The target is a DUF3791 domain-containing protein from the FCB group.

Target sequence: MNEQQQNRVTYIIYCINAFAERYKLSAKQAFAYLQRFKGLVFLDECYEAEHQLSLSDAVDDLSVICKRNGGGLG

Starting nanobody, numbered sequentially along the chain: QWQLVESGGGLVQAGGSLRLSCTASGFRADIFGVGWYRQTAGNEREWVAFISVTGKIAYADSVKGRFTISRDNAKNTVYLQMNSLKPEDTAVYYCATLIDDDDTPTGMAPYWGQGTPVTVSS

A model of the two together, with the target as the first chain:
Amino acid sequence: MNEQQQNRVTYIIYCINAFAERYKLSAKQAFAYLQRFKGLVFLDECYEAEHQLSLSDAVDDLSVICKRNGGGLG
Amino acid sequence: QWQLVESGGGLVQAGGSLRLSCTASGFRADIFGVGWYRQTAGNEREWVAFISVTGKIAYADSVKGRFTISRDNAKNTVYLQMNSLKPEDTAVYYCATLIDDDDTPTGMAPYWGQGTPVTVSS
């Protein structure tokens, strides 16, 4: 895994942890939720833009994306 | 049937301005956010600007301060105002969003417009 892939994975982990903090979930729970409701694919596809935002702004986007894809949080 | 249609491209002198439009039909452009990308012959598409589902905005370094992205939800349209254009901005400009696609492992795929060419003469 090259440095750019490592940076992308690191960013996704930061977003999982920030999402977990906002919704008072474990990291495992946040990961499962974001995976199931298309939050992780959104972060991967939109990485170039999203990683320039604050983590709080990224979690706002994740909340809306996941809710529109069937999630109950947010 | 979903469509994204870019418009507003053309020929302009360096230092000039153009306003690109990206209009969605068959779906709402505000569901997943919209990005602008550009491509020159023989190169990969380069991300330019993005407006997220909650209205957060980001730009590539090469266009910061010169380009402005905005959204009009009533018209289902995203705009890219391009000012202080340079010859290196010459490209085909595409808008893109994410759509549901059951044929992918993630259930999503990028969806691209057909592109609008921009030529900036020196």

Every structure and outcome below comes from a computed prediction of the interface, not from a measurement.

What happens if the binder's alanine 109, in CDR3, is changed to glycine? The candidate ranks far worse, so the starting design stays. Ala109 has no steady contact with the target, yet with Gly109 the binder cannot be placed reliably. Contacts do not explain this, though glycine's flexibility may unsettle the loop in this design.

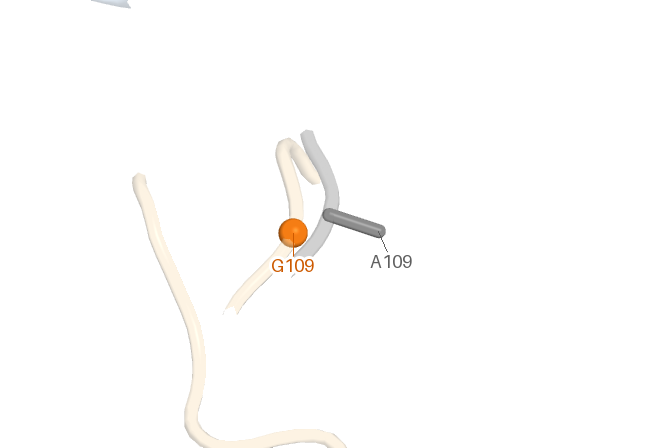
Alanine 109 to glycine is shown with the old side chain gray and the new one orange, while target residues, blue in close-ups, are too distant to appear. Here and below, any dashes link polar atoms that lie close in one sampled model; a bond that most other predictions lack is treated as absent in the text.

How does the binder fare with isoleucine 31 to aspartate, threonine 54 to valine and leucine 98 to tyrosine, one substitution in each CDR? It ranks far worse and is set aside. Originally, Ile31 makes a backbone hydrogen bond to the target's Arg68, Thr54 rests on target Asp60 and Val64 while hydrogen bonding to Asp61, and Leu98 lies against target Phe42, Glu45 and Cys46. The candidate has no dependable pose. Valine lacks threonine's hydroxyl and tyrosine is bulkier than leucine, but no single substitution can be blamed.

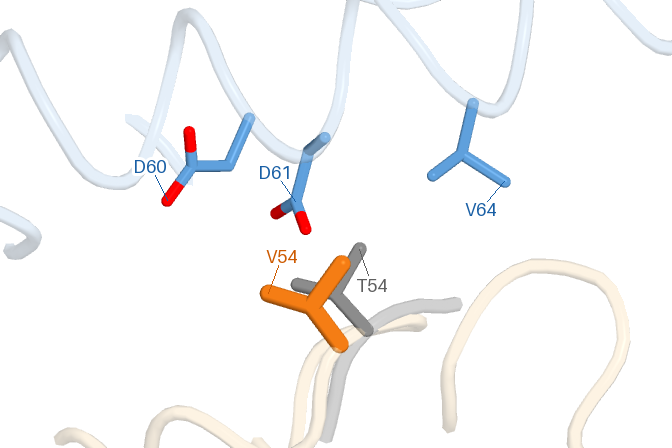
Threonine 54 to valine is shown with target Asp60, Asp61 and Val64.

What about leucine 98 to tyrosine with two CDR2 substitutions, threonine 54 to arginine and isoleucine 57 to phenylalanine? Binding is predicted to weaken greatly, and the starting design remains. Ile57 only grazes the target's Leu53, whereas Thr54 and Leu98 sit well within the interface. With all three enlarged, no convincing complex forms in the model. Arginine might seem suited to the target's nearby aspartates, but crowding at any of these sites could outweigh that attraction.

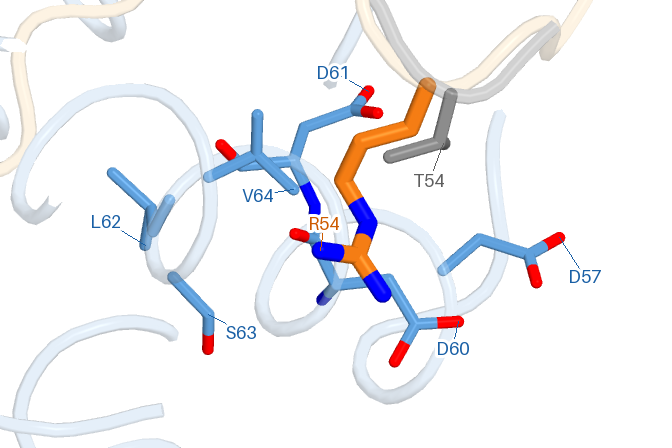
Threonine 54 to arginine is laid onto the earlier pose, near target Asp57, Asp60, Asp61 and Val64.

What follows from changing aspartate 30 to tyrosine in CDR1 and aspartate 100 to asparagine in CDR3? This candidate ranks better and becomes the best design so far. Asp30's backbone hydrogen bond to the target's Arg68 gives way to a light touch from Tyr30. Asp100's salt bridge with target Lys38 also goes, leaving Asn100 just brushing target Asn69, while the binder's Thr106 gains a backbone hydrogen bond to that lysine. These contacts hardly account for the gain. Shedding negative charge may suit a target surface rich in acidic residues.

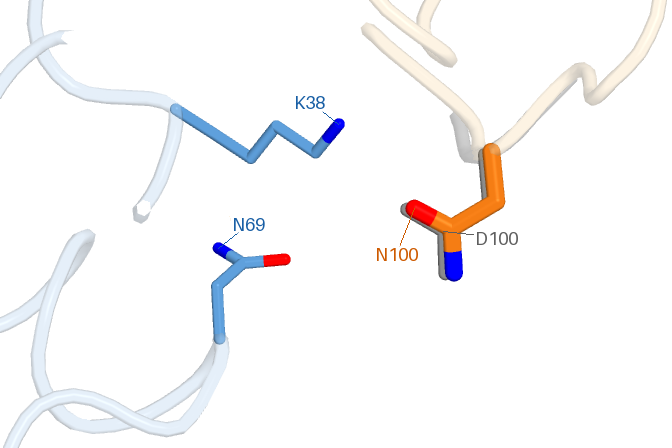
Aspartate 100 to asparagine is shown with target Lys38 and Asn69.

From there, what is the effect of tyrosine 30 to aspartate, valine 53 to isoleucine and alanine 109 to glycine? Together they rank far worse, and none is kept. Beforehand, Tyr30 skims the target's Arg68, Val53 in CDR2 sits against target Val64 and Ile65, and Ala109 has no lasting contact. Afterward, the pose is too uncertain to read. Gly109 is a plausible cause given its earlier result, but it is not isolated here.

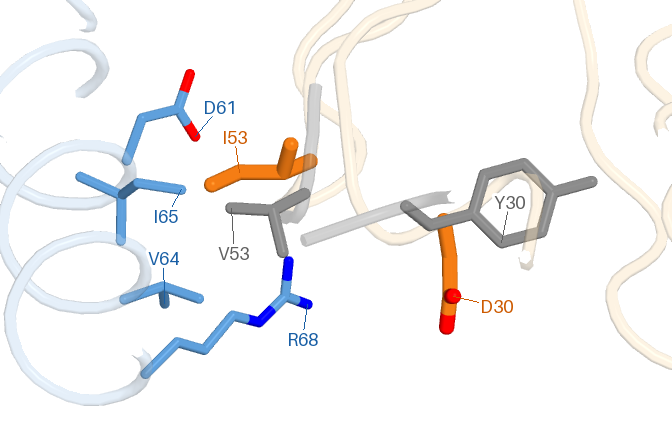
Valine 53 to isoleucine and tyrosine 30 to aspartate are shown with target Asp61, Val64, Ile65 and Arg68.

And if alanine 109 to glycine is made alone in the best design so far? It again ranks far worse and is dropped. Gly109 lightly touches the target's Glu45, and the binder's Leu98 gains contact with target Cys46. However, the binder's Phe32 leaves target Ile65, and its Phe50 leaves target Phe42 and Cys46. Losses in the other two CDRs suggest that a looser CDR3 can alter how the whole binder sits.

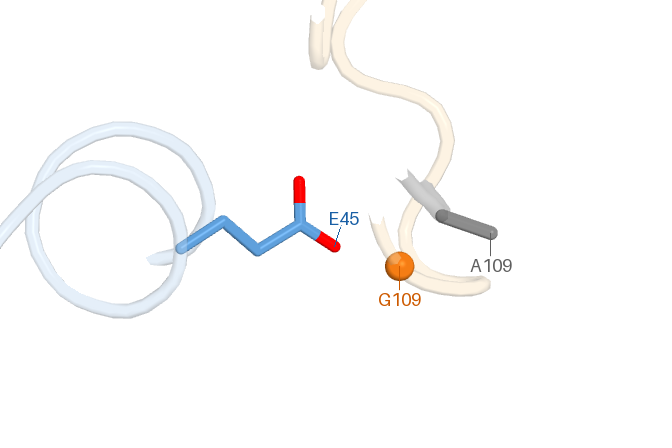
Alanine 109 to glycine is shown near target Glu45, with the old binder laid onto the new pose.

What does the neighboring substitution, proline 110 to arginine, do? It is predicted to strengthen binding and is carried forward. Pro110 scarcely reaches the target's Glu45, while Arg110 forms a salt bridge with it and hydrogen bonds to its backbone. The backbone hydrogen bond to target Lys38 also passes from the binder's Thr106 to Gly107. A long, positively charged side chain appears well matched to this acidic spot on a target helix.

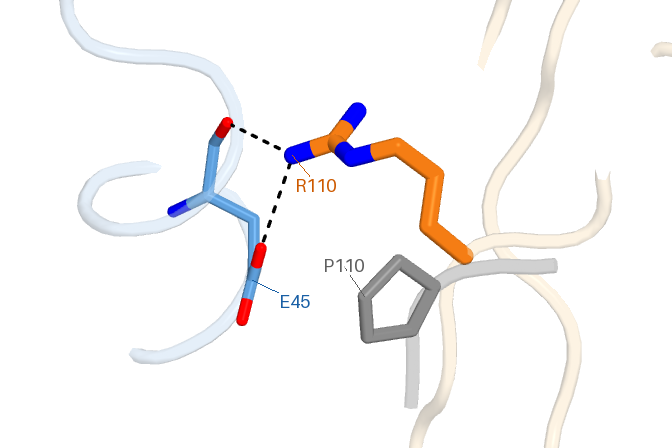
Proline 110 to arginine is shown with target Glu45.

How does valine 53 to isoleucine fare by itself? The ranking is about the same, so valine stays. Ile53 keeps the packing against the target's Val64 and Ile65 and extends to Arg68, while the binder's Phe32 picks up target Phe42. Either branched hydrophobic residue seems to serve this patch, and extra contacts need not mean a better design.

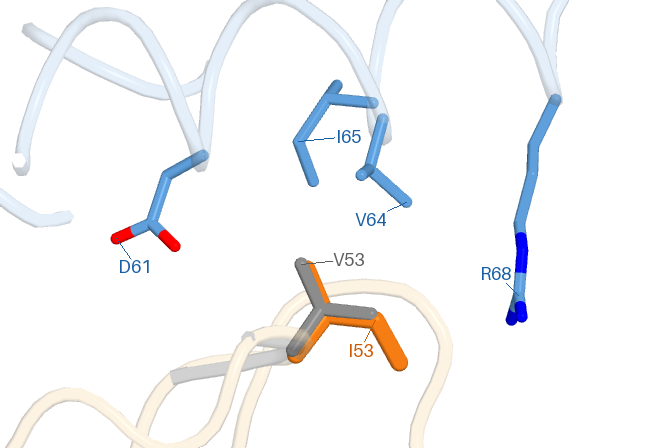
Valine 53 to isoleucine is shown with target Asp61, Val64, Ile65 and Arg68.

What if a CDR3 charge is reversed, with arginine 110 to glutamate? The candidate ranks worse, and Arg110 is retained. The salt bridge and hydrogen bond to the target's Glu45 are replaced by a negative charge close to another negative charge. The binder's Gly107 also loses its backbone hydrogen bond to target Lys38. Trading attraction for repulsion is the likely explanation.

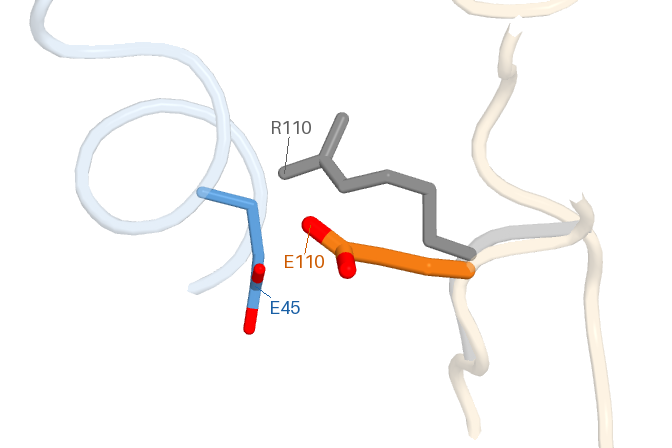
Arginine 110 to glutamate is shown with target Glu45.

Elsewhere in CDR3, what comes of threonine 106 to phenylalanine? Predicted binding hardly changes, and the substitution is not kept. Both residues lie against the target's Val41. The aromatic ring finds no new partner, which suggests that this contact has little use for extra hydrophobic bulk.

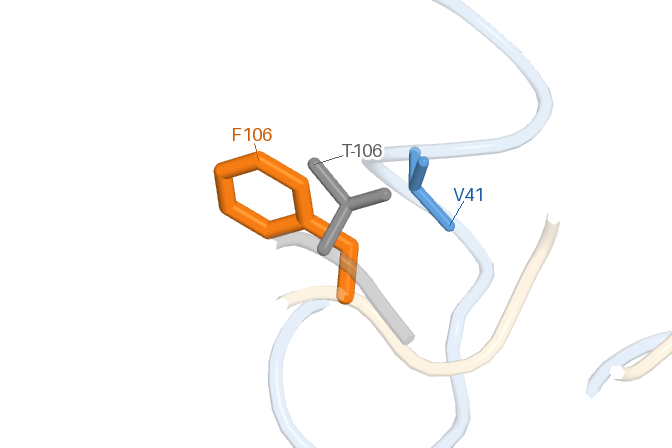
Threonine 106 to phenylalanine is shown with target Val41.

How does the binder respond to tyrosine 59 to phenylalanine in CDR2? It ranks about level, so Tyr59 remains. Either residue makes a backbone hydrogen bond to the target's Gln52. That bond does not use the side chain's hydroxyl, which is probably why its removal matters so little.

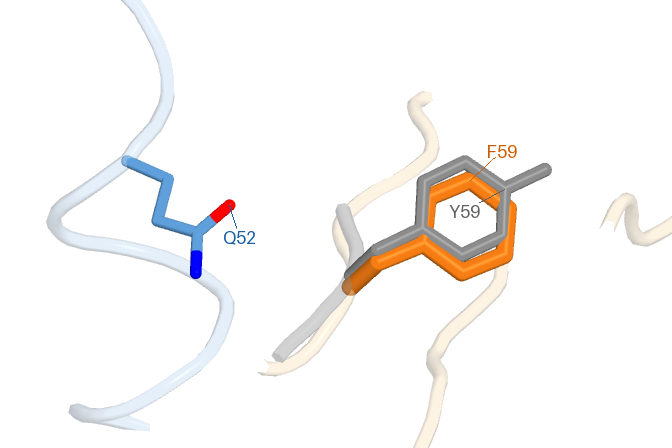
Tyrosine 59 to phenylalanine is shown with target Gln52.

What happens when valine 53 to isoleucine is paired with alanine 109 to glycine? The pair leaves the ranking essentially unchanged and is not adopted. Ile53 again adds the target's Arg68 to its contacts with Val64 and Ile65, position 109 still has no steady partner, and the binder's Thr54 loses its packing against target Asp60. Glycine's earlier penalty thus seems to depend on its surroundings. Arg110, absent from those earlier candidates, may now anchor the loop enough to tolerate it.

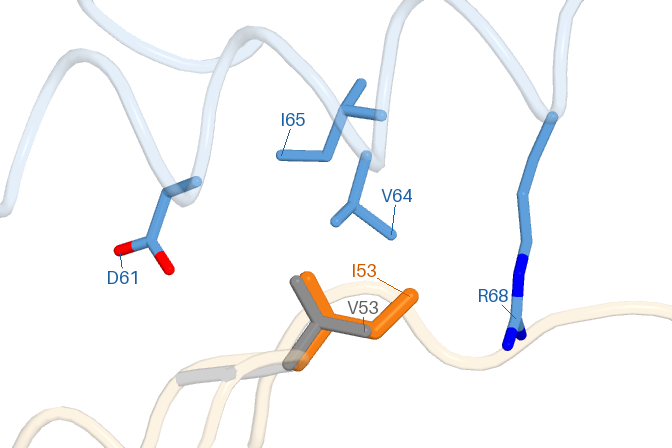
Valine 53 to isoleucine appears beside target Asp61, Val64, Ile65 and Arg68.

What if valine 53 to isoleucine instead accompanies arginine 28 to threonine and phenylalanine 32 to tyrosine in CDR1? This combination ranks better, and all three substitutions enter the best design so far. Phe32 rests on the target's Ile65, whereas Tyr32 also meets target Phe42 and hydrogen bonds to Asn69. Position 28 has no steady contact before or after. Ile53 keeps target Val64 but gives up Ile65, and the binder's Leu98 loses target Phe42.

Tyrosine offers an appealing explanation, since its ring can cover a hydrophobic patch while its hydroxyl reaches a polar neighbor. It is not tested alone, however, so the credit belongs to the group.

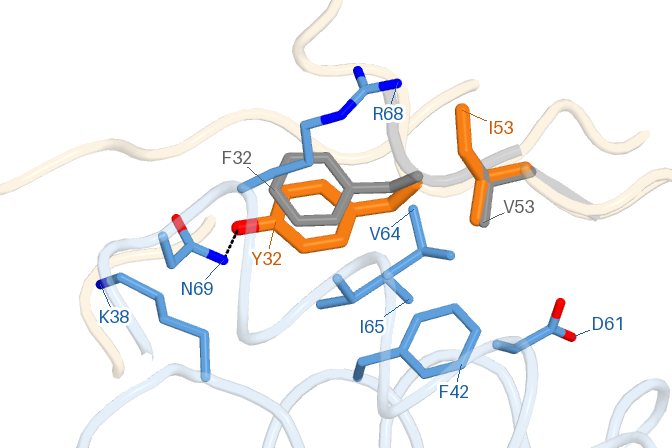
Phenylalanine 32 to tyrosine and valine 53 to isoleucine are shown with target residues including Phe42, Val64, Ile65 and Asn69.

Where do threonine 54 to serine and leucine 98 to asparagine leave the binder? They are predicted to weaken binding sharply and are discarded. Ser54 hydrogen bonds to the target's Asp61, now by a backbone bond as well, but lacks threonine's packing against Asp60 and Val64. Asn98 contacts target Cys46, where Leu98 contacts Glu45. The binder's Phe50 loses target Phe42 and Cys46, and its Ala58 loses target Ala49.

In exchange, the binder's Lys56 lies against target Asp60 and forms a salt bridge with Asp57, and its Asp102 pairs with target Lys38. These polar gains apparently cannot replace the lost packing, though each substitution's share is unknown.

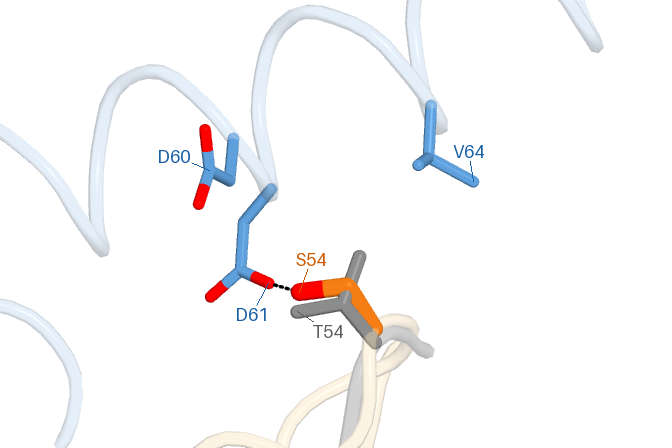
Threonine 54 to serine is shown with target Asp60, Asp61 and Val64.

What is the result of glycine 107 to histidine in CDR3? There is no appreciable change in rank, and glycine stays. The backbone hydrogen bond to the target's Lys38 survives. Nearby in the binder, Thr104 gains a backbone hydrogen bond to that lysine, Pro105 meets target Arg36 and Met108 meets target Phe42, while Thr106 leaves target Val41. The loop seems to accommodate histidine without net benefit.

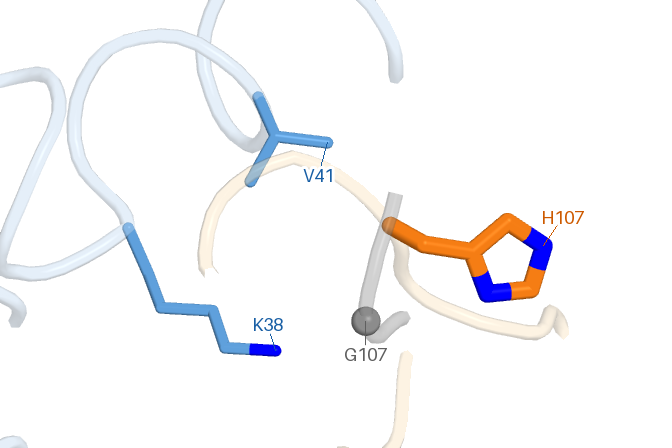
Glycine 107 to histidine is shown with target Lys38 and Val41.

One residue along, how does methionine 108 to leucine compare? The two rank about equally, so methionine is kept. Met108 lies against the target's Lys38 and Val41, while the shorter Leu108 reaches only Val41. Hydrophobic contact with that valine may be enough here.

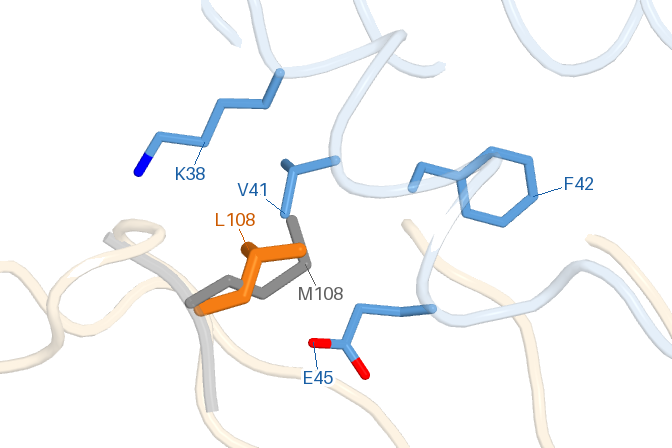
Methionine 108 to leucine is shown with target Lys38, Val41, Phe42 and Glu45.

What does changing the binder's arginine 110 to lysine do? It is predicted to weaken binding, and arginine stays. Lys110 keeps the hydrogen bond to the backbone of the target's Glu45 but loses the salt bridge. The binder's Tyr30 and Leu98 gain packing against target Arg68 and Phe42, respectively, while its Thr54, Ala58 and Gly107 lose their respective contacts with target Asp60, Gln52 and Lys38. Positive charge alone seems insufficient. Arginine's broad guanidinium group may be what lets it engage the glutamate's side chain and backbone together.

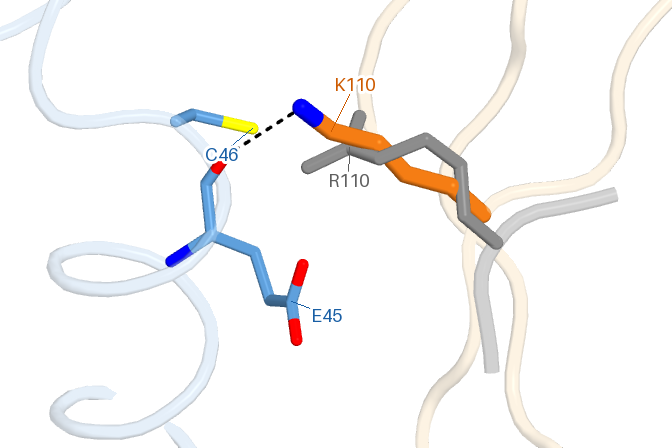
Arginine 110 to lysine is shown with target Glu45 and Cys46.

The best design overall ranks far better than the start and has a confidently predicted interface. It carries arginine 28 to threonine, aspartate 30 to tyrosine, phenylalanine 32 to tyrosine, valine 53 to isoleucine, aspartate 100 to asparagine and proline 110 to arginine.

Final sequence: QWQLVESGGGLVQAGGSLRLSCTASGFTAYIYGVGWYRQTAGNEREWVAFISITGKIAYADSVKGRFTISRDNAKNTVYLQMNSLKPEDTAVYYCATLINDDDTPTGMARYWGQGTPVTVSS

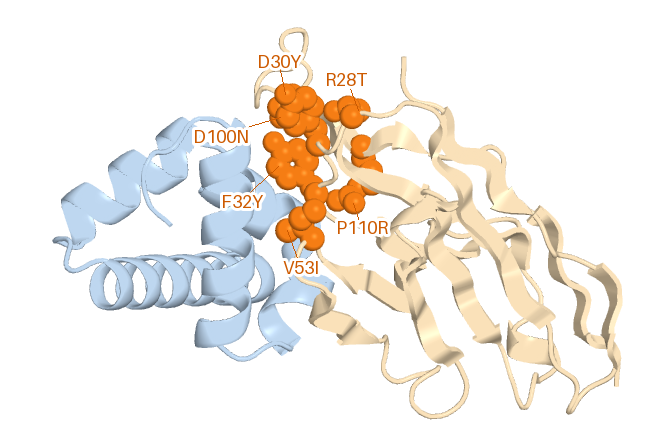
The whole final complex is shown with the target pale blue, the binder pale orange and the side chains that differ from the start as orange spheres.

Against this target, the predictions favor a binder that covers the hydrophobic parts of the helices and pairs with the polar residues around them. The clearest preference is arginine at binder position 110, facing target Glu45, where proline, lysine and glutamate all rank worse. Tyr32, spanning target Phe42, Ile65 and Asn69, is favored as part of a group. So are neutral residues in place of aspartate at 30 and 100, with Asn100 ending up against target Lys38 and hydrogen bonded to Asn69.

The modelled interface also rests on residues that are never varied. The binder's aromatic Trp47 and Phe50 and its small Ala58 cover the area around target Ala49, its Ser52 hydrogen bonds to target Asp61, and its Lys56 pairs with target Asp60. There is latitude in the binder for valine or isoleucine at 53, methionine or leucine at 108, and the alternatives tried at 59, 106 and 107.

The predictions favor keeping the binder's Thr54, which both packs and hydrogen bonds, and its hydrophobic Leu98, although these are only changed in combinations. They argue against negative charge at 110, glycine at 109 without the neighboring arginine, and changes that pull Phe50 away from the target's Phe42 and Cys46.